# Mutants of a minibinder against a Debaryomycetaceae serine hydrolase domain-containing protein

The surface covered by the binder consisted mostly of loops, bordered by stretches of helix and strand. It offered aromatic and aliphatic side chains for packing, accessible backbone groups for hydrogen bonding, and scattered charges. This surface belonged to a serine hydrolase domain-containing protein from Debaryomycetaceae, of which the sequence below may be a single domain. All structures and effects on binding were predicted computationally, not measured.

Target sequence: MSRGISKVLCLPGYLQSGATFAKKSSGLRKALTKQLGVELDYIDPCQTIESQSELGFPLAATEEESKNVWNSIVESGNNRRWFEHQGPSKNAGLDDSIQYIIDHINNNGPYDGIIGFSQGAAMAIMVTNSLQRMLPAHPPLKIGLFISGFCLTKPSDGNFSSENKERIAEITDLEQYKPEVVFSSDAEKYLKIDDDKGFDTDVILVYGENDSIVPAIRSKYVSTLYPASKVHFVPHDGAHYVPNQKPFVRKIVELFDQKVNEKL

Starting minibinder, 73 residues: SKLKRLFRILAQAREELSPEELRIIEEVGRESEKKGLSIPEAVRELLKKFKENGLKIDDIQIIAELVQKVLVD

Folding the sequences together gives this model.
Amino acid sequence: MSRGISKVLCLPGYLQSGATFAKKSSGLRKALTKQLGVELDYIDPCQTIESQSELGFPLAATEEESKNVWNSIVESGNNRRWFEHQGPSKNAGLDDSIQYIIDHINNNGPYDGIIGFSQGAAMAIMVTNSLQRMLPAHPPLKIGLFISGFCLTKPSDGNFSSENKERIAEITDLEQYKPEVVFSSDAEKYLKIDDDKGFDTDVILVYGENDSIVPAIRSKYVSTLYPASKVHFVPHDGAHYVPNQKPFVRKIVELFDQKVNEKL
Amino acid sequence: SKLKRLFRILAQAREELSPEELRIIEEVGRESEKKGLSIPEAVRELLKKFKENGLKIDDIQIIAELVQKVLVD
């Protein structure tokens, strides 16, 4: 007898604590908790941003005000990330962050699902795809909710110019997009799914049609990793955020509830 | 350009911007391009203009993600 979805791991984005992600996803969090009884476990990204200079931009109009803003970010625990992109196959901290999440699942599990936003969704995808290899005793996740998610990729033609990356990001047809990218070499081992095993996780891909940070095509590309019957597309008209409006939240709750009920 | 891309995305980054916020973003973007400012310089000018108008930017996380994408790309 399958058990329902009772415990779900939640992975924040760049410069975002678990507490901040919980606030930014409050509509979804409250609905999943109240309507379905789901326990949501929001964790902090494990890599620390050590200084304001790592951000590459000022935080306020003056240096003194910027220091105060930075101190507030540090005090609130928002000075965190999962990895730092440094090149087409160079994502500093990636291996450590994957292992940190796997260890967290082992120590606090079992988990039935995973939710991630932006960089946290990229981590959630890799954890979902590699969990059975890295923690064989844990059952496969039942559901993954990837909000503004993406795969770590690079241009397949080896042209890493900003112009070529922008050209690729503006492709809107998934069949035309697929041959233009390959997995980043440092992420490939986490993104591949075993050829001979069934895939039992249902995947919800949420993306903003006007998202210029993670263009919609990147989130749609995630669908190519999974059987079509396991993928559910949930677009919204906005940009780069977690939707909290009631119609969206209701749709996600229906998908969670439907997947629990289908398990028998 | 990267600066033009940054300000276009900033104008789109939040679910809703007030008309005043949008006007300032567009004005600073245009003037920063004209002056050839670097991204850090342009962001500082935006923050100064918001401060002058009694506004603040609540979405530092979004700006950080955007700068990361623009600077790395």

In the starting model, binder helix 3 lay against the target segment from F57 to E65. Helix 4 ran across target Y14, F57, H85 and I213, while helix 1 and the following loop reached target S212 and Y241. Each mutant was made from the best design so far and compared with it.

## 1. L47I and L71Y

In the L47I/L71Y variant, predicted recognition of the target was poorer. Binder L47, in helix 3, had rested against target P58, L59 and A60, whereas L71, in helix 4, had only grazed target G56. The mutant could not be placed reliably on the target, so its contacts were unknown. This comparison could not apportion the loss between the mutations, and neither was kept.

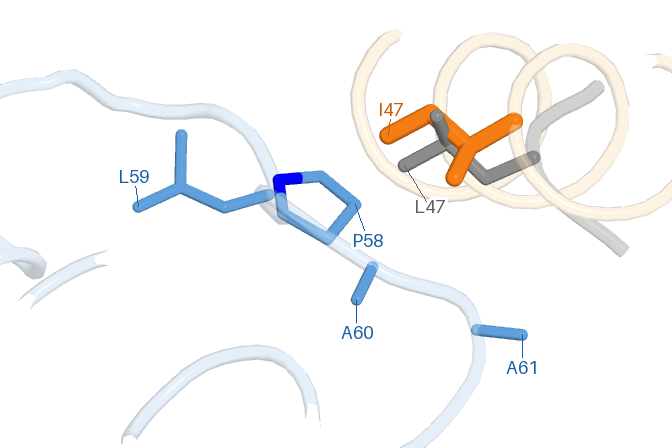
Binder L47I beside target P58, L59, A60 and A61, with the old side chain in gray, the new one in orange and target residues in blue. Only one of the repeated predictions is pictured each time, with dashes for its possible hydrogen bonds; the text goes by what most predictions agree on, which may be fewer bonds.

## 2. L47A

When L47A was applied, binding to the target was expected to weaken. No dependable arrangement of the complex emerged. The methyl group of alanine probably fell short of the target P58–A60 loop that leucine had touched, leaving helix 3 with less support. The starting design was retained.

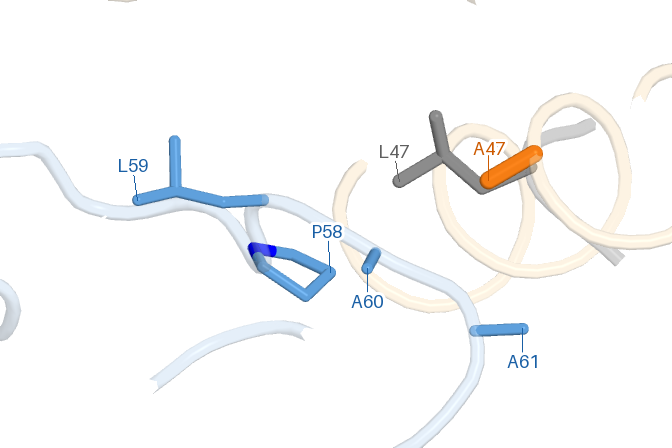
Binder L47A beside target residues P58 to A61.

## 3. E15G

The predicted binding outcome for E15G, relative to the best design so far, was a wash. Binder E15, in the loop after helix 1, had leaned on target Y241, and glycine made no lasting contact in its place. That packing therefore appeared to contribute little. The mutation was not carried forward.

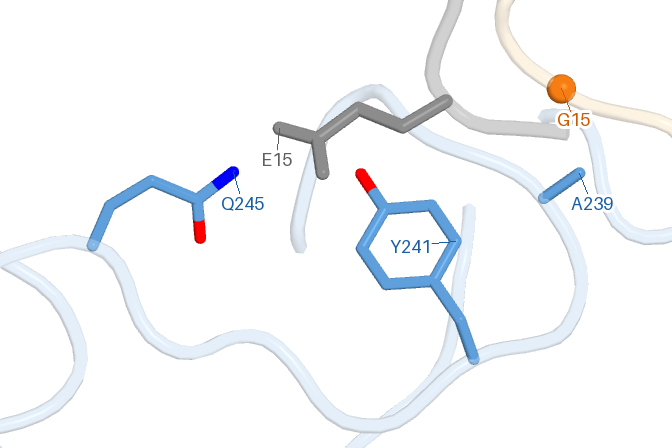
Binder E15G with target A239, Y241 and Q245.

## 4. S32A and K69R

As far as modelled binding went, S32A with K69R was neutral. Binder position 32, in helix 2, made no stable target contact with either side chain. In helix 4, R69 preserved the lysine's hydrogen bond to the target I213 backbone, but lost the packing on that residue and brought its positive charge near target R218. Binder Q68 gained a hydrogen bond to the target H85 backbone. These changes may have offset one another, and neither mutation was kept.

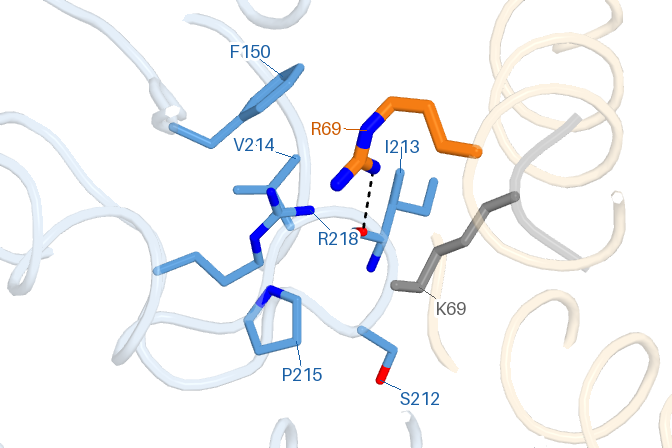
Binder K69R with nearby target residues, including I213, P215 and R218.

## 5. L47V and Q68R

In the L47V/Q68R variant, computed recognition of the target was far poorer. Binder L47 had packed against the target P58–A60 loop, and Q68, in helix 4, had hydrogen-bonded to target E84. The mutant's placement was too uncertain to assign new contacts. Valine is shorter than leucine and less suited to a helix, while arginine needs more room than glutamine, so either mutation could have contributed. Both were discarded.

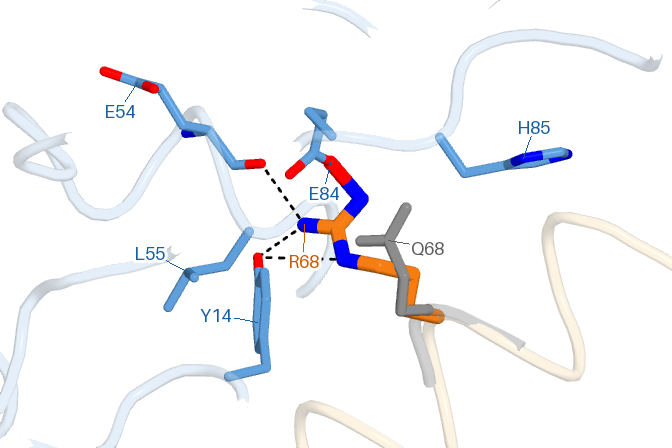
Binder Q68R with target Y14, E54, L55, E84 and H85.

## 6. L47I

When L47I was applied alone, binding was predicted to weaken sharply. Again, no trustworthy bound position was obtained. Isoleucine matches leucine in size and hydrophobicity but branches closer to the backbone, suggesting that shape mattered beside target P58, L59 and A60. The milder loss in mutant 1 hinted that L71Y had partly compensated, although no contact showed how. The starting design remained the best so far.

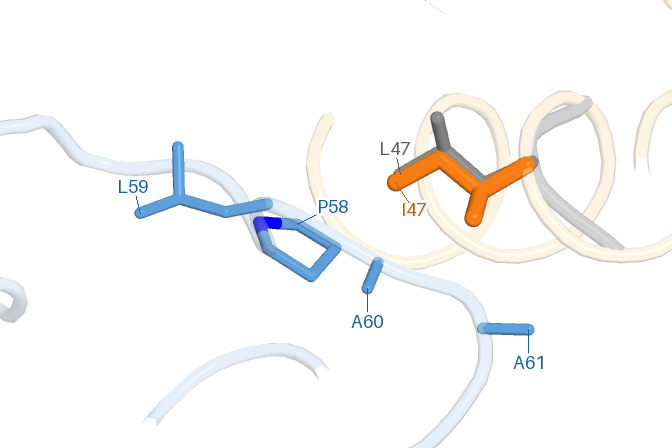
The L47I variant laid onto the earlier design's pose, beside target P58 to A61.

## 7. E15K

Against the best design so far, the computed binding outcome for E15K was neither a gain nor a loss. The glutamate's packing on target Y241 gave way to glancing contacts between lysine and target D237 and Y241. Since this binder loop position tolerated both charge reversal and removal of its side chain, it seemed to have little chemical preference. E15 was retained.

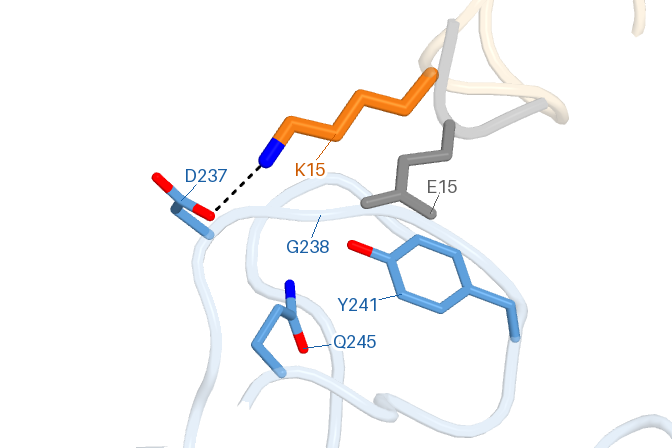
Binder E15K with target D237, G238, Y241 and Q245.

## 8. D73T

For predicted binding, D73T was neutral. The binder's C-terminal aspartate had lain against target K165, whereas threonine only brushed target F160, S162 and K165. Chain ends are often mobile and well solvated, which may explain why removing a negative side chain near a lysine cost so little. The mutation was not adopted.

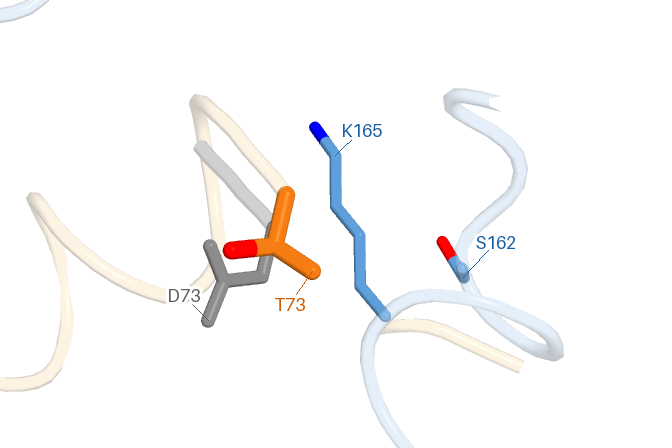
Binder D73T with target S162 and K165.

## 9. L47H

In the L47H variant, predicted recognition of the target was far better. Leucine had offered only nonpolar packing. Histidine packed against target L59, A60 and A61 and also hydrogen-bonded to the backbone of target P58, L59 and A60. One helical turn away, binder R44 gained packing on target A61 and hydrogen bonds to target S66 and the T62 backbone.

The flat, polar imidazole ring probably suited this loop because it could both fill the space and satisfy backbone groups. None of the aliphatic side chains tried here could form such bonds. L47H was carried forward.

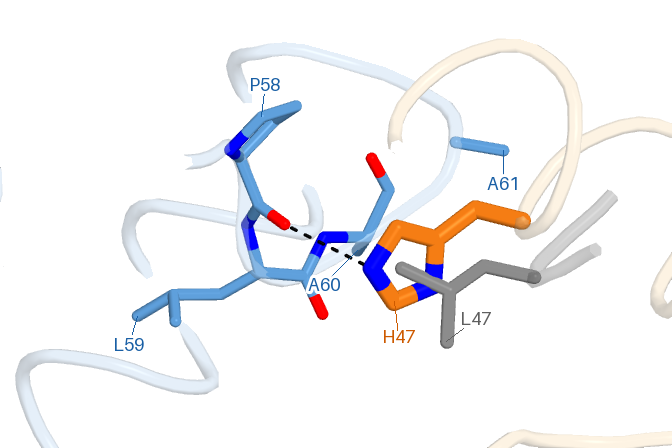
Binder L47H beside target P58, L59, A60 and A61.

## 10. I63V

With I63V applied, binding was expected to persist essentially unchanged. Both isoleucine and valine at this helix 4 position packed against target F57, and binder D73 picked up a contact with target K165. The smaller branched side chain apparently covered the aromatic ring well enough. The L47H design remained the best so far.

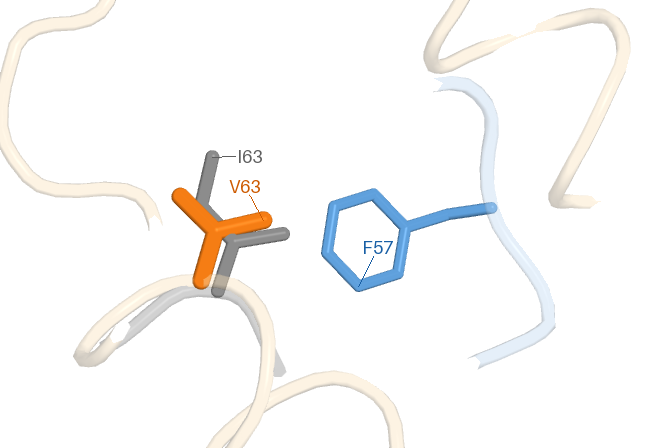
Binder I63V with target F57.

## 11. K51R

The modelled binding outcome for K51R, compared with the best design so far, was a loss. Binder K51, in helix 3, had both packed against target E65 and formed a salt bridge with it. Arginine kept only the salt bridge, and binder R44 lost its hydrogen bond to target S66. The broader guanidinium group may have fitted less closely despite carrying the same charge. K51 was retained.

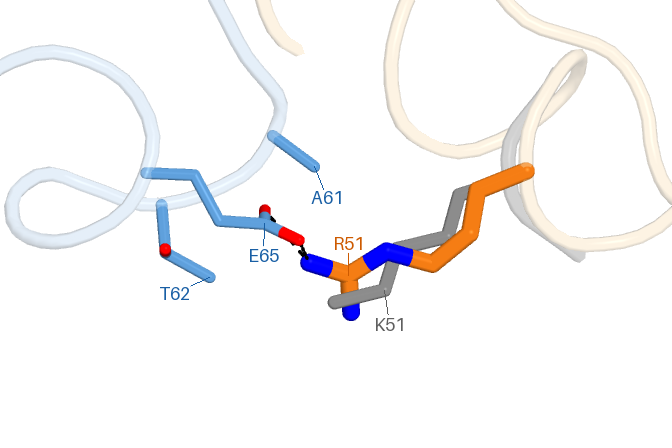
Binder K51R with target A61, T62 and E65.

## 12. A64S

As far as predicted binding went, A64S was strongly detrimental. Serine, like alanine, sat in helix 4 against target Y14 and F57. The losses appeared in helix 3, where binder R44 gave up hydrogen bonds to target S66 and the T62 backbone, and binder H47 lost its bond to the target A60 backbone. A hydroxyl may have been costly to bury against these aromatic rings and may have shifted the binder, although the local contacts did not establish this. The mutation was rejected.

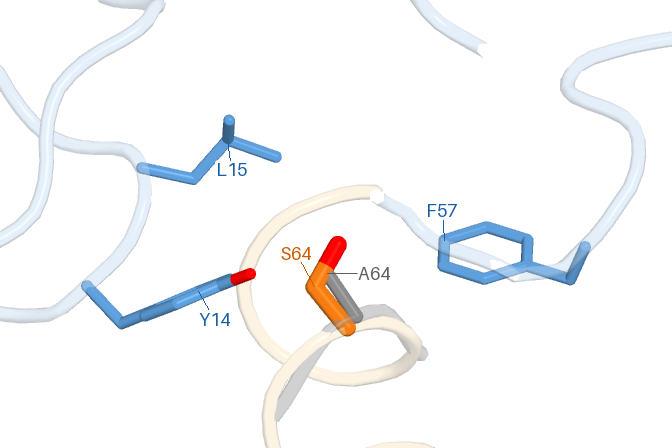
Binder A64S with target Y14, L15 and F57.

## 13. Q61K

In the Q61K variant, modelled recognition of the target was much poorer. Binder Q61, early in helix 4, had nestled against target L15 and Q16, but lysine found no stable partner. Binder R44 also lost its packing on target A61 and its hydrogen bonds to target T62 and S66. A site that accommodated a neutral amide seemed ill suited to a longer, charged side chain, with effects extending to helix 3. Q61 was retained.

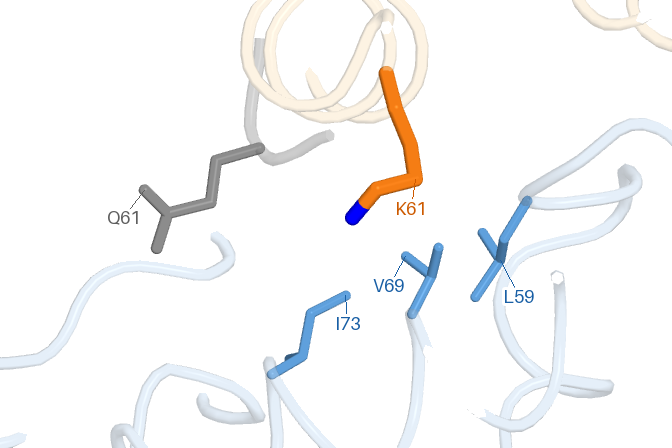
Binder Q61K, with the old binder laid onto the new pose, shown with target L59, V69 and I73.

## 14. L66A and V72H

When L66A and V72H were applied together, binding was predicted to strengthen greatly. Both lay in helix 4. Binder L66 had no persistent target contact in the best design so far, and alanine there lightly touched target I213. H72 kept the valine's packing on target H85 and added a hydrogen bond to its backbone. Binder E65 gained packing on target I213, while binder D73 lost a salt bridge with target K165.

The smaller residue at 66 may have let the helix settle closer, and histidine may have secured its end, but neither mutation was tested alone. Both were carried forward alongside L47H.

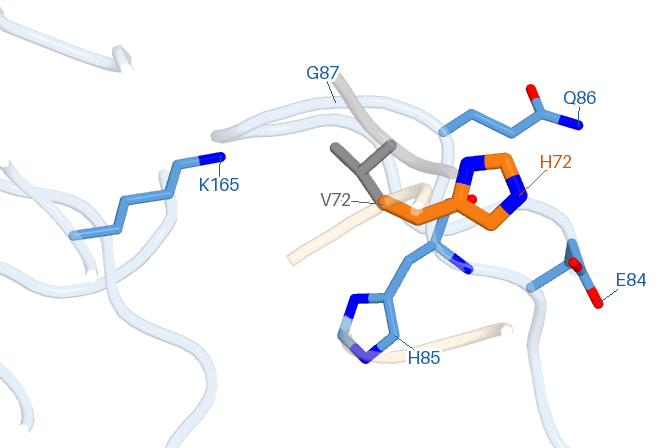
Binder V72H with target E84, H85, Q86, G87 and K165.

## 15. R14F

Relative to the best design so far, the predicted binding outcome for R14F was a gain. Arginine, in the loop after helix 1, had made no sustained target contact, and phenylalanine only skimmed target A239. Nearby, however, the backbones of binder I9 and Q12 gained hydrogen bonds to target S212, and Q12 gained another to target N210. The benefit was therefore probably indirect, perhaps through a loop conformation that better presented these neighbors. R14F was carried forward.

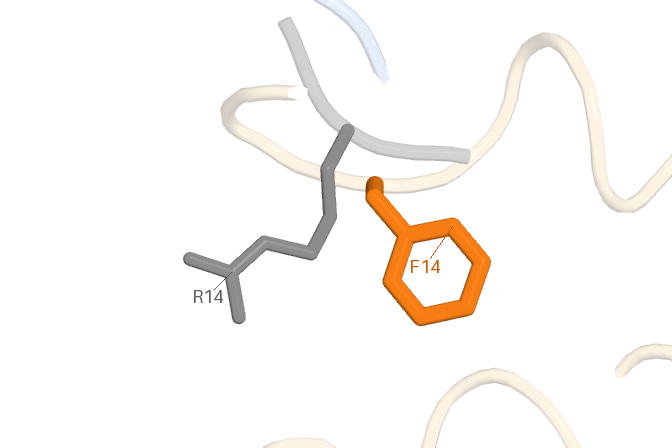
Binder R14F, with no target residue close enough to be drawn.

## 16. H72F

In terms of computed binding, H72F was neutral. Phenylalanine lost the side-chain hydrogen bond to the target H85 backbone, but still packed against H85 and bonded to it through its own backbone. An aromatic ring thus appeared sufficient here, which argued against the histidine side-chain bond as the main source of the gain in mutant 14. H72 was retained.

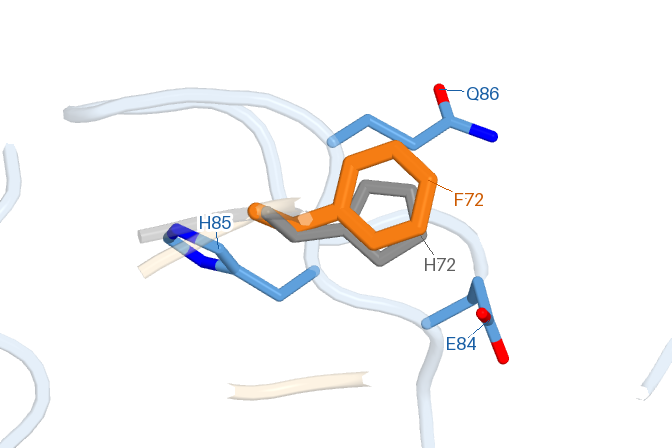
Binder H72F with target E84, H85 and Q86.

## 17. R8F

In the R8F variant, predicted recognition of the target was intact. Binder R8, in helix 1, had formed a salt bridge with target E166, whereas phenylalanine did not engage the target consistently. Binder I62 gained packing on target I213 as binder I9 lost it, and binder Q12 lost its hydrogen bond to target N210. The salt bridge may have been worth little, or the new packing may have compensated. The mutation was not kept.

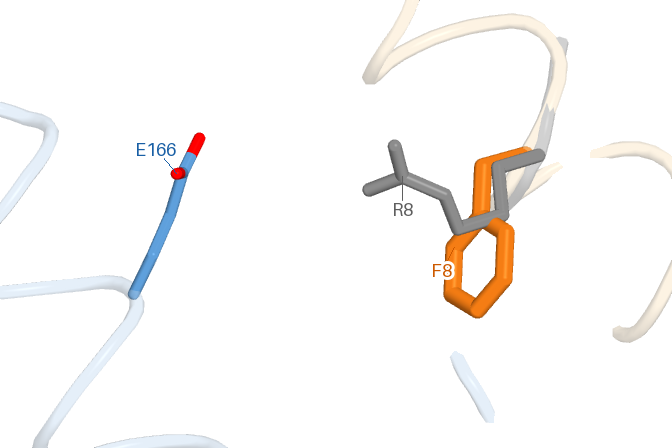
Binder R8F with target E166.

## The best design and the target's preferences

The best design overall carried R14F, L47H, L66A and V72H. Its predicted binding ranked far above that of the starting design, and its interface was modelled with confidence.

Final sequence: SKLKRLFRILAQAFEELSPEELRIIEEVGRESEKKGLSIPEAVRELHKKFKENGLKIDDIQIIAEAVQKVLHD

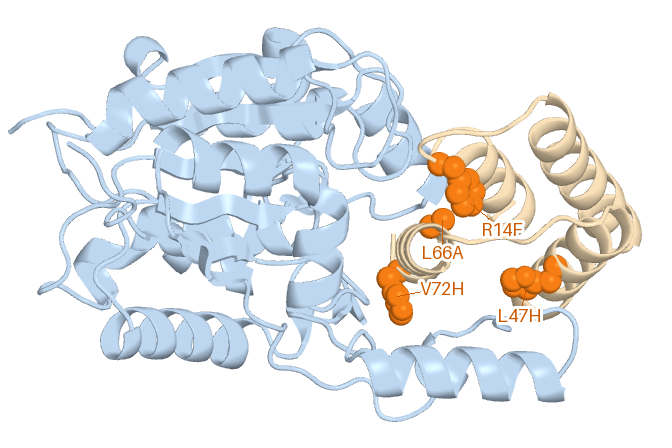
The whole final complex, with the target in pale blue, the binder in pale orange and the side chains that differ from the start as orange spheres.

In helix 3, the predictions favored histidine at binder position 47, combining packing with hydrogen bonds to the backbone of the target P58–A61 loop. R44 engaged the same target segment, and lysine was preferred to arginine at 51, opposite target E65. Helix 4 was favored with a neutral amide at 61, a small nonpolar residue at 64 against target Y14 and F57, and either isoleucine or valine at 63. Alanine at 66 scored well in combination with histidine or phenylalanine at 72. Binder E65 hydrogen-bonded to target S118 and H240, and binder Q68 to target E84, although neither was tested alone. In the loop after helix 1, phenylalanine was preferred to arginine at 14, while binder positions 8, 15 and 73 tolerated the mutations tried.

The predictions disfavored alanine or a β-branched residue at binder position 47, lysine at 61 and a hydroxyl at 64. Overall, they favored side chains that fitted the target's loops closely and preserved hydrogen bonds to their backbone.